# A nanobody against the helical face of an MI domain

A mostly helical surface that mixes nonpolar side chains with charged and polar ones poses an awkward chemical problem. A binder must shield the greasy patches from water without burying a polar group that has no partner. Here the surface belongs to an MI domain-containing protein from Bilateria, and the binder is a nanobody. All structures are predicted, and every verdict on binding comes from a calculation on those models, with nothing measured.

Target sequence: MFITTNVHVPQKNTEPIILEYLEHGDTGEAILAFDEIPFGSKRFMIPVIAVEIAMDHKPSHREMTSVLVSDLYGRVVTQKDIGRAFDMLLKNLSDLILDTPDAPTVLGNFIARAIADDCLPPKFVQSYKDKVECDHAR

Starting nanobody: QVQLVESGGGLVQAGGSLRLSCAASGSILDFLYFGWYRQAPGKERELVAAIFPLVSTTYYADSVKGRFTISRDNAKNTVYLQMNSLKPEDTAVYYCAAQGIITGKQYWGQGTQVTVSS

Folding the sequences together gives this model.
């Protein structure tokens, strides 16, 4: 009864893993749980969902989320996946603010931490700057 | 090192308009966002409006929607807050703030007083 199963991200499976991780802080168990799910091309959604959940949680959980993103890097997600995740979060920021008024600051802290942890290359930002400057020159 | 310099505050009658400016000492594209905050005496500082220069997204608090407009001029490295239909409840010190993308560091201007008389 399946049309295709190998390339879709089971969005509902990610949230329980993140919530369990926030309960006891075990990145190793989270990584093993993610490894068993066939995300295909949707692995970038793991950092998206993790950051979205963290926005509704206290600062200690936000720190735990930054640690998780760093520990997922190179095992579950690539640098490209992390870049794609933050691109989506930035483009959806107006919706995030509706539920989390300080979402701009919180998202900025996640991006800065990912750069500091070498999970997100600084050129991620430069590519946006290049596009904006080119558009204005027209 | 980064400096944000606000201008444009003052005294205005209810129903009037003011335009605040926040001049940055470097490219506004080096920042994740710029925010206008305000603080009235005895109240907590609140975010009024924000702009995200890289993705051109804006945010407004419910209390100012439809009356205030945040905008930017990349060539002048300046962010603006156009405040229309001002009410006495808008009286506050208005602060420009920004967050550097790479460092995550927050920067604040000195604040500019806006007083709306009835």
């Amino acid at each position: 009864m399946f049309i295709t199963t190998n390339v879709h991200v089971p969005q509902k499976n990610t949230e329980p893993i993140i919530l369990e991780y926030l309960e006891h802080g075990d990145t190793g168990e989270a990584i093993l749980a993610f490894d068993e799910i066939p995300f295909g091309s949707k692995r970038f959604m793991i950092p998206v969902i993790a950051v979205e959940i963290a926005m509704d949680h206290k600062p200690s959980h936000r720190e735990m989320t930054s640690v998780l993103v760093s520990d997922l890097y190179g095992r579950v997600v690539t640098q490209k996946d992390i870049g794609r995740a933050f691109d989506m979060l930035l483009k959806n920021l107006s919706d995030l603010i509706l539920d989390t008024p300080d979402a701009p600051t919180v998202l900025g802290n996640f991006i800065a931490r990912a750069i500091a942890d070498d999970c997100l290359p600084p050129k991620f930002v430069q590519s946006y700057k290049d596009k904006v400057e080119c558009d204005h020159a027209r | 090192q980064v400096q944000l310099v606000e201008s444009g505050g003052g005294l205005v009658q209810a129903g009037g308009s003011l335009r605040l400016s926040c001049a940055a000492s470097g490219s506004i594209l080096d920042f994740l966002y710029f925010g206008w905050y305000r603080q009235a005496p005895g109240k907590e500082r609140e975010l009024v409006a924000a702009i995200f220069p890289l993705v051109s997204t804006t945010y407004y608090a419910d209390s100012v929607k439809g009356r205030f407009t945040i905008s930017r001029d990349n060539a002048k490295n300046t962010v603006y807050l156009q405040m229309n239909s001002l009410k006495p409840e808008d009286t506050a010190v208005y602060y420009c703030a920004a967050q550097g993308i790479i460092t995550g560091k927050q920067y604040w201007g000195q604040g500019t007083q806006v007083t709306v008389s009835s």

Residues are numbered sequentially along each chain, with no antibody numbering scheme. Each variant is built on and compared with the reference, the best design up to that point. Substitutions are always in the binder.

## CDR1 and its neighbouring loops

The first variant is L29D. In CDR1, L29 rests against the target's K129, V132 and E133. The variant ranks lower, and its position on the target becomes uncertain. Aspartate probably makes a poor cover for valine, and it brings a negative charge close to E133.

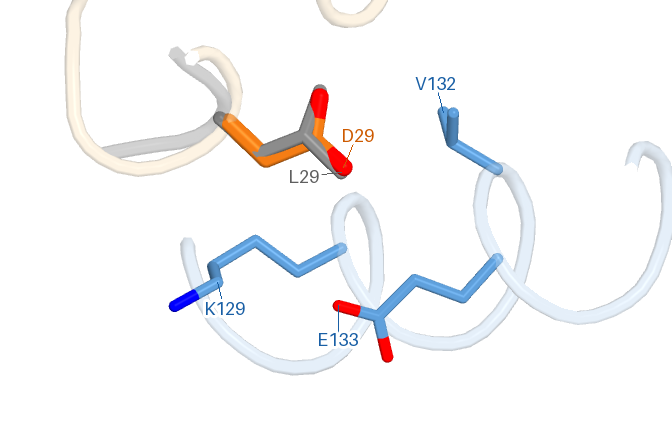
L29D laid onto the reference pose near K129, V132 and E133, with the old side chain gray, the new one orange and target residues blue. Dashes in these pictures mark polar contacts in a single prediction; the text counts only contacts that most of the models share.

Y33F removes the hydroxyl from a CDR1 tyrosine that leans on the target's P104 and hydrogen-bonds to T105. The change is predicted to be harmless, with no clear gain, so the reference stays. F33 keeps the proline contact without the hydrogen bond, while the binder's L47 reaches target I97 and its V55 reaches Y128. The ring seems to matter more than the hydroxyl.

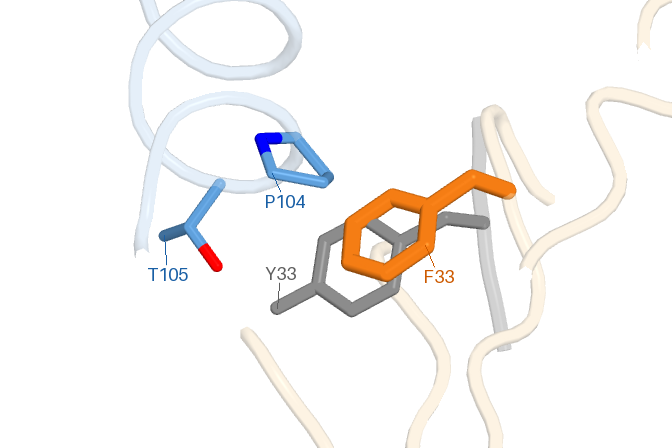
Y33F beside target P104 and T105.

L29F/D30E/Y59T alters the leucine on V132, the aspartate that forms a salt bridge with target K129, and a CDR2 tyrosine lying against target I97. Computed binding goes down, and no reliable pose emerges. Glutamate preserves the charge at a longer reach and threonine offers less surface than tyrosine, but the loss cannot be assigned to any one substitution.

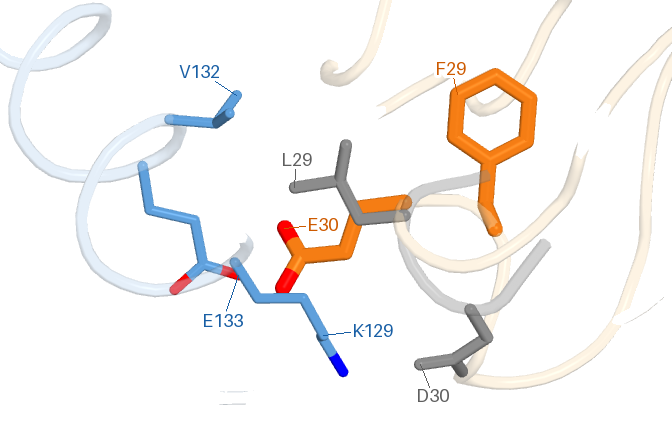
L29F and D30E laid onto the reference pose near target K129, V132 and E133.

L29F/D30T/L54I changes the same CDR1 pair along with L54, a CDR2 residue touching the target's Y128 and K129. This combination ranks lower, with no dependable placement. Threonine cannot form the salt bridge and isoleucine branches closer to the backbone than leucine, though their effects are entangled with that of F29.

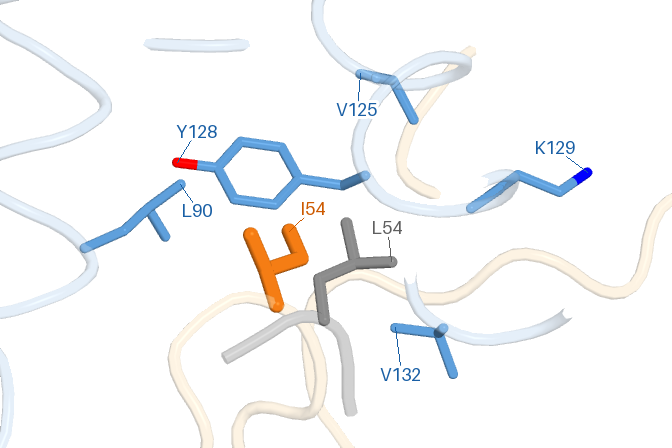
L54I laid onto the reference pose among target L90, V125, Y128, K129 and V132.

L29A trims the side chain facing K129, V132 and E133 to a methyl group. Predicted binding is weaker, and the model no longer settles on a pose. Alanine adds no charge, which suggests that losing leucine's nonpolar reach is costly in itself.

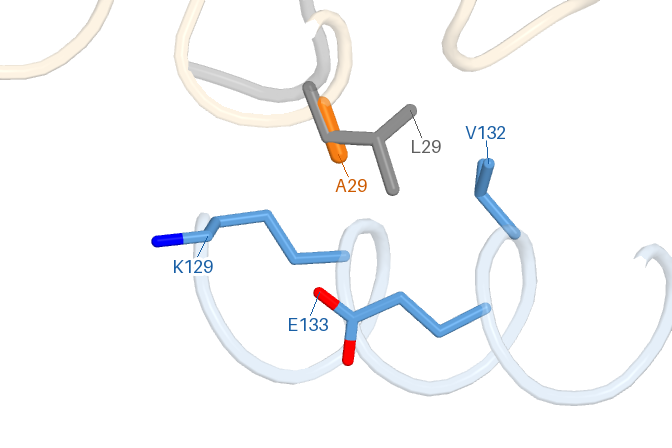
L29A near target K129, V132 and E133.

## Around the rim of the site

In CDR3, I102L exchanges the isoleucine that touches target I115 for its isomer. The ranking is essentially unchanged, and the reference is retained. L102 still meets I115. Elsewhere, the binder's L47, V55 and Y59 pick up target I97, Y128 and S94 respectively, while its F52 loses I97. This spot appears indifferent to where the side chain branches.

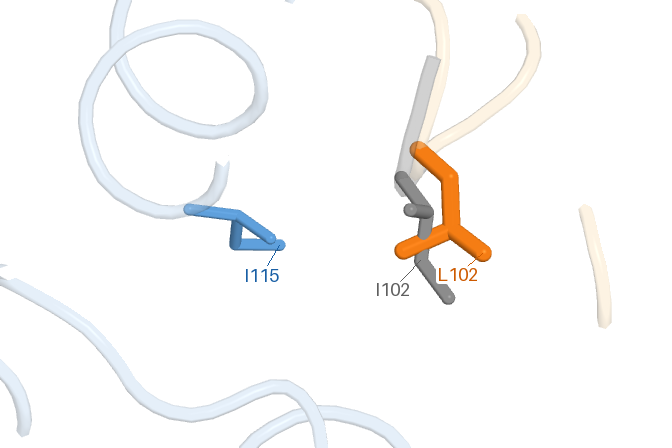
I102L next to target I115.

L29V/Y59H/I102H spans all three loops, replacing residues that contact the target's V132 patch, I97 and I115 respectively. The set is predicted to be harmful and leaves the docking in doubt. Valine is shorter than leucine, and both histidines bring polar rings to isoleucine partners. Any of these could contribute.

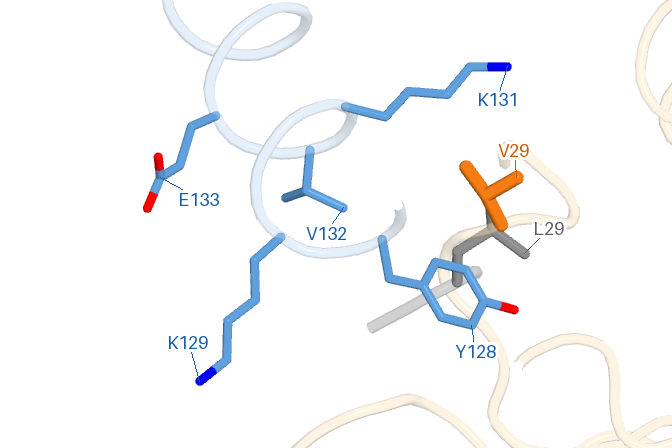
L29V near target Y128, K129, K131, V132 and E133.

L29F now appears alone, in place of the leucine against K129, V132 and E133. It ranks lower, again without a trustworthy pose. Nonpolar character is apparently not enough, perhaps because a rigid ring fits this patch poorly. F29 could therefore account for the losses in both combinations that contained it, leaving its companions unjudged.

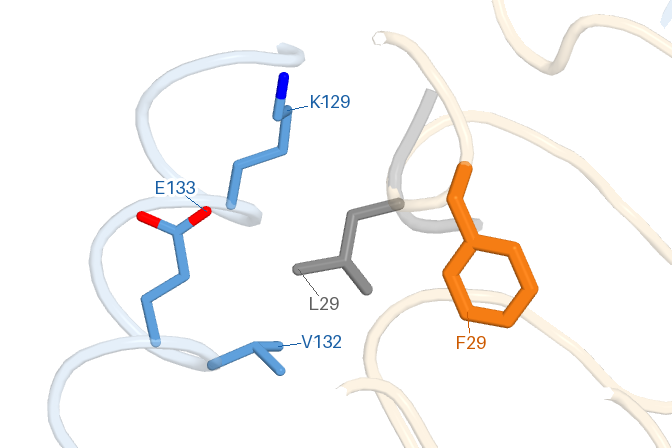
L29F laid onto the reference pose beside target K129, V132 and E133.

S56D puts a negative charge on a CDR2 position with no consistent target contact. Computed binding goes up, and the variant becomes the reference. D56 has no consistent partner in this model either, so the contacts do not explain the gain.

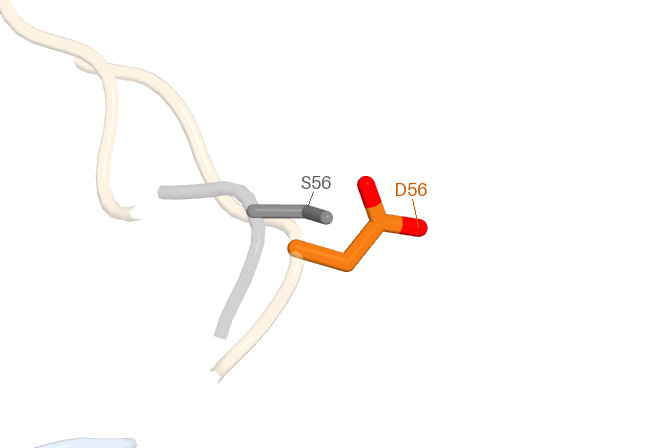
S56D, with no target residue close enough to be drawn.

## The surface around P104 and G108

Y33E replaces the ring lying on target P104, along with its hydrogen bond to T105, with a flexible acid. Predicted binding is much weaker, and the complex has no well-defined arrangement. A carboxylate is expensive to strip of water, and neither proline nor threonine offers a countercharge, which may explain the size of the loss.

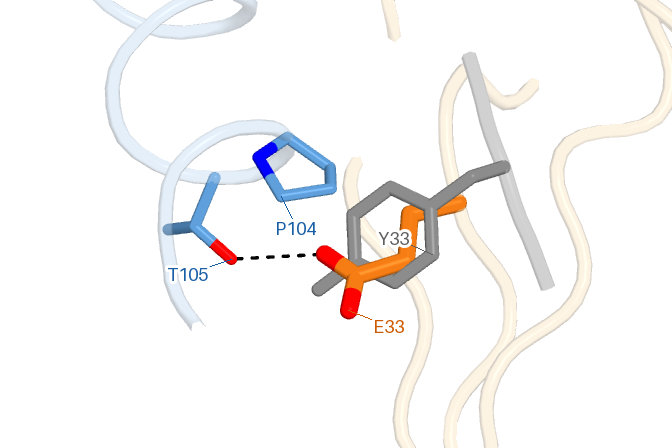
Y33E near target P104 and T105.

G104F concerns the binder's own position 104, a CDR3 glycine that only grazes the target's G108, N109 and A112. The variant ranks far lower and cannot be placed with confidence. There may be no room for a ring so close to the helix, or the loop may need a backbone shape that glycine adopts easily.

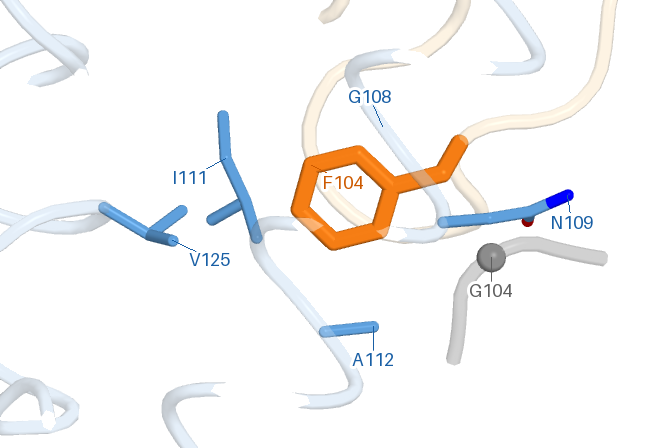
G104F facing target G108, N109, I111, A112 and V125.

Y33W enlarges the aromatic side chain that contacts target P104 and T105. It is predicted to be helpful and is carried forward with D56. W33 lies against P104 and hydrogen-bonds to its backbone, while the binder's Q99 loses a contact with T105. The indole plausibly does two jobs, offering a broad face to the proline and an NH to a backbone carbonyl.

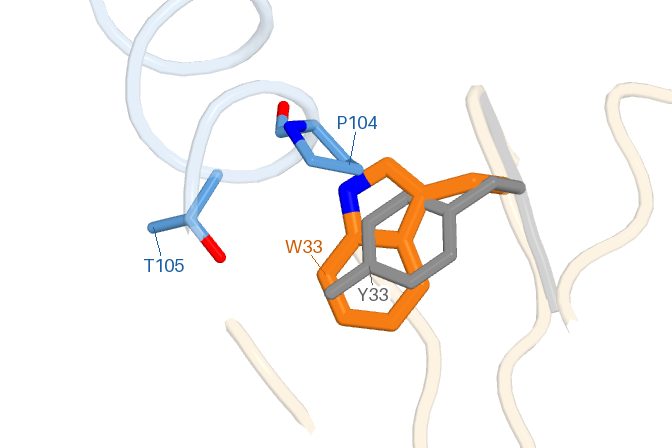
Y33W beside target P104 and T105.

F52I swaps a CDR2 ring that spans the target's L93, I97 and P104 for a branched aliphatic group. Computed binding drops sharply. I52 reaches only L93, and a contact gained between binder L54 and target K129 does not make up the difference. Isoleucine is probably too small to cover this nonpolar patch.

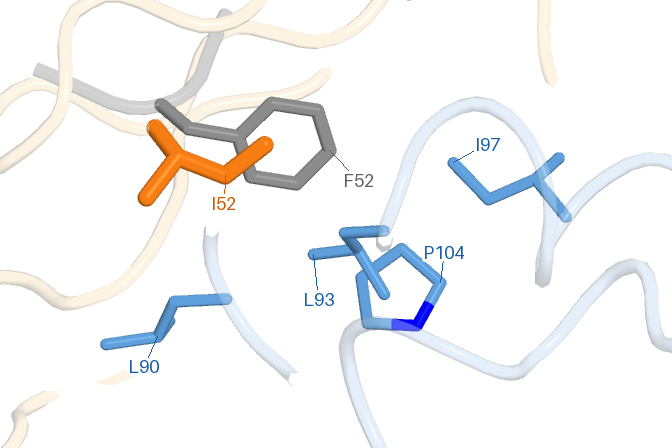
F52I among target L90, L93, I97 and P104.

L32H changes a CDR1 leucine that, in the current reference, touches the target's L90 and I111. The variant ranks higher and takes over as the reference. H32 hydrogen-bonds to the backbone of P104 and sits against G108, although binder Q106 loses its hydrogen bond to T105. Glycine leaves the helix surface open, which may let a flat polar ring approach and find a backbone partner.

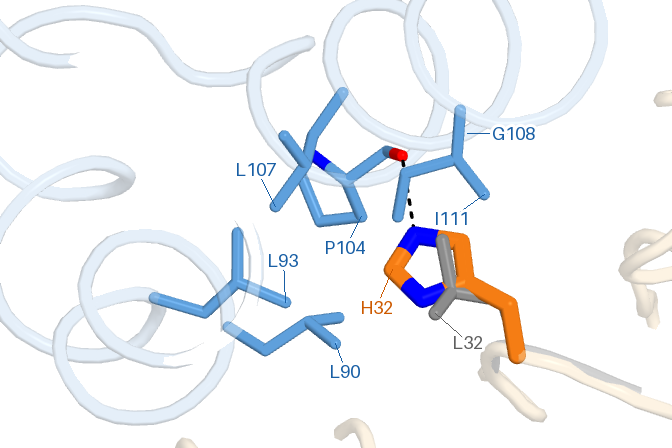
L32H among target L90, L93, P104, L107, G108 and I111.

W33M exchanges the indole resting on P104 for a flexible thioether. Predicted binding is weaker, so tryptophan stays. M33 still touches P104, and the binder's Q99 and Q106 regain their interactions with T105. Together with the other substitutions here, this suggests that the proline is better served by an aromatic face than by nonpolar bulk alone.

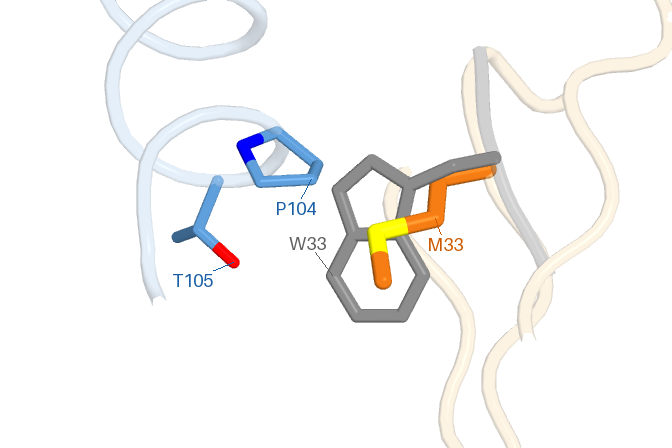
W33M beside target P104 and T105.

## The flanks at V132 and I115

L29M/P53I/T57S alters the leucine on K129, V132 and E133, a CDR2 proline that just brushes target V132, and a threonine that now lacks a regular contact. Computed binding goes up, and all three substitutions enter the reference. M29 keeps K129 and V132 but not E133, I53 remains marginal, and S57 has no steady partner.

Elsewhere, binder L54 gains target L90, framework R72 meets H136, and Q99 touches T105, while H32 loses G108 and F52 loses I97. Methionine may adapt to the patch through its flexibility, or removing proline may let CDR2 settle differently. No variant separates these possibilities.

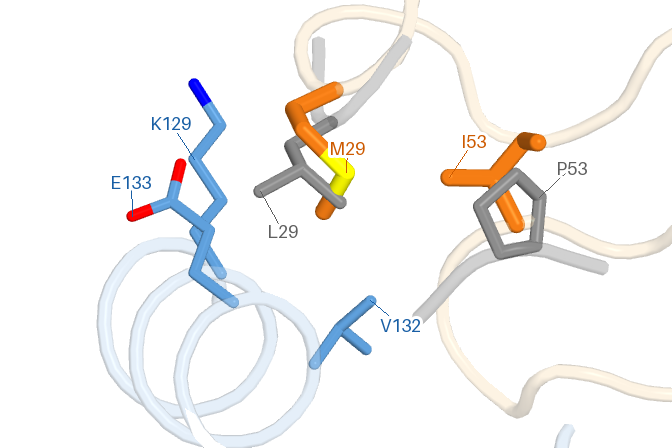
L29M and P53I near target K129, V132 and E133.

I102L returns in this new setting, where the isoleucine only skims the target's A112, I115 and V125. Predicted binding holds level, and the substitution is not adopted. L102 makes a clearer contact with I115, a reminder that an added contact need not improve a design.

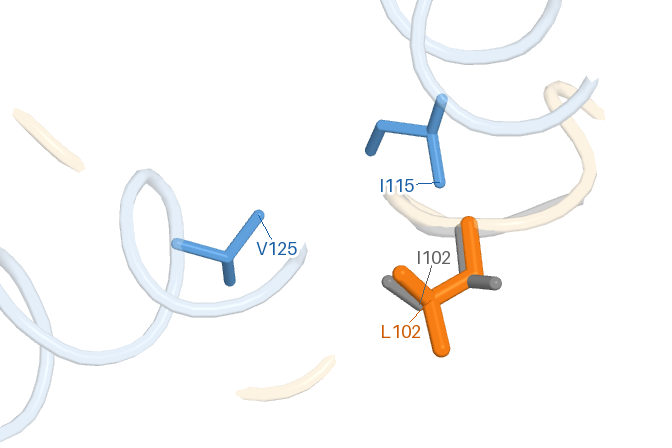
I102L near target I115 and V125.

## What the target wants from a binder

The best design carries L29M/L32H/Y33W/P53I/S56D/T57S. It ranks far higher than the start, and its interface is confidently predicted.

Final nanobody: QVQLVESGGGLVQAGGSLRLSCAASGSIMDFHWFGWYRQAPGKERELVAAIFILVDSTYYADSVKGRFTISRDNAKNTVYLQMNSLKPEDTAVYYCAAQGIITGKQYWGQGTQVTVSS

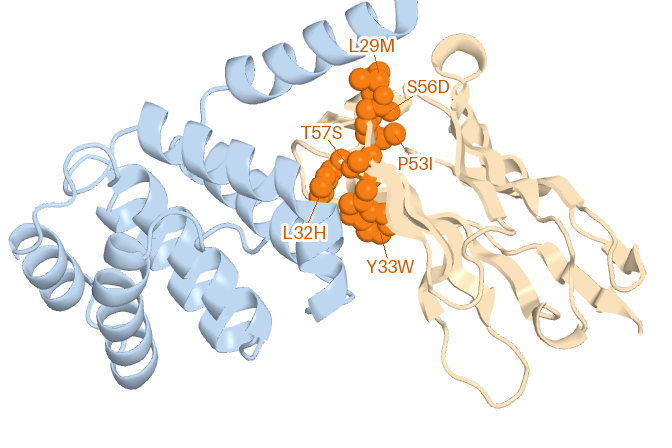
The final complex, with the target pale blue, the binder pale orange and the side chains that differ from the start as orange spheres.

The predictions favor a core built around the target's P104 and L93. They prefer an aromatic residue at binder position 33, with tryptophan the best tried, histidine over leucine at 32, and phenylalanine over isoleucine at 52. In the final model, both H32 and W33 hydrogen-bond to the P104 backbone. Toward target K129 and V132, position 29 does best with a flexible, medium-sized nonpolar side chain: leucine, or methionine in the company of I53 and S57.

Other contacts support this core in the model, though none is tested alone. Binder D30 pairs with K129, L54 and V55 cover L90, Y59 meets I97, I101 meets V125, and Q99 hydrogen-bonds to N109 and the T105 backbone. D56 and R72 both hydrogen-bond to target H136, a contact that D56 lacked when it was first favored. Binder position 102 accepts either isoleucine or leucine.

The predictions argue against an acid at binder position 29 or 33, alanine or phenylalanine at 29, giving up the ring at 33 or 52, and a bulky side chain in place of the binder's G104.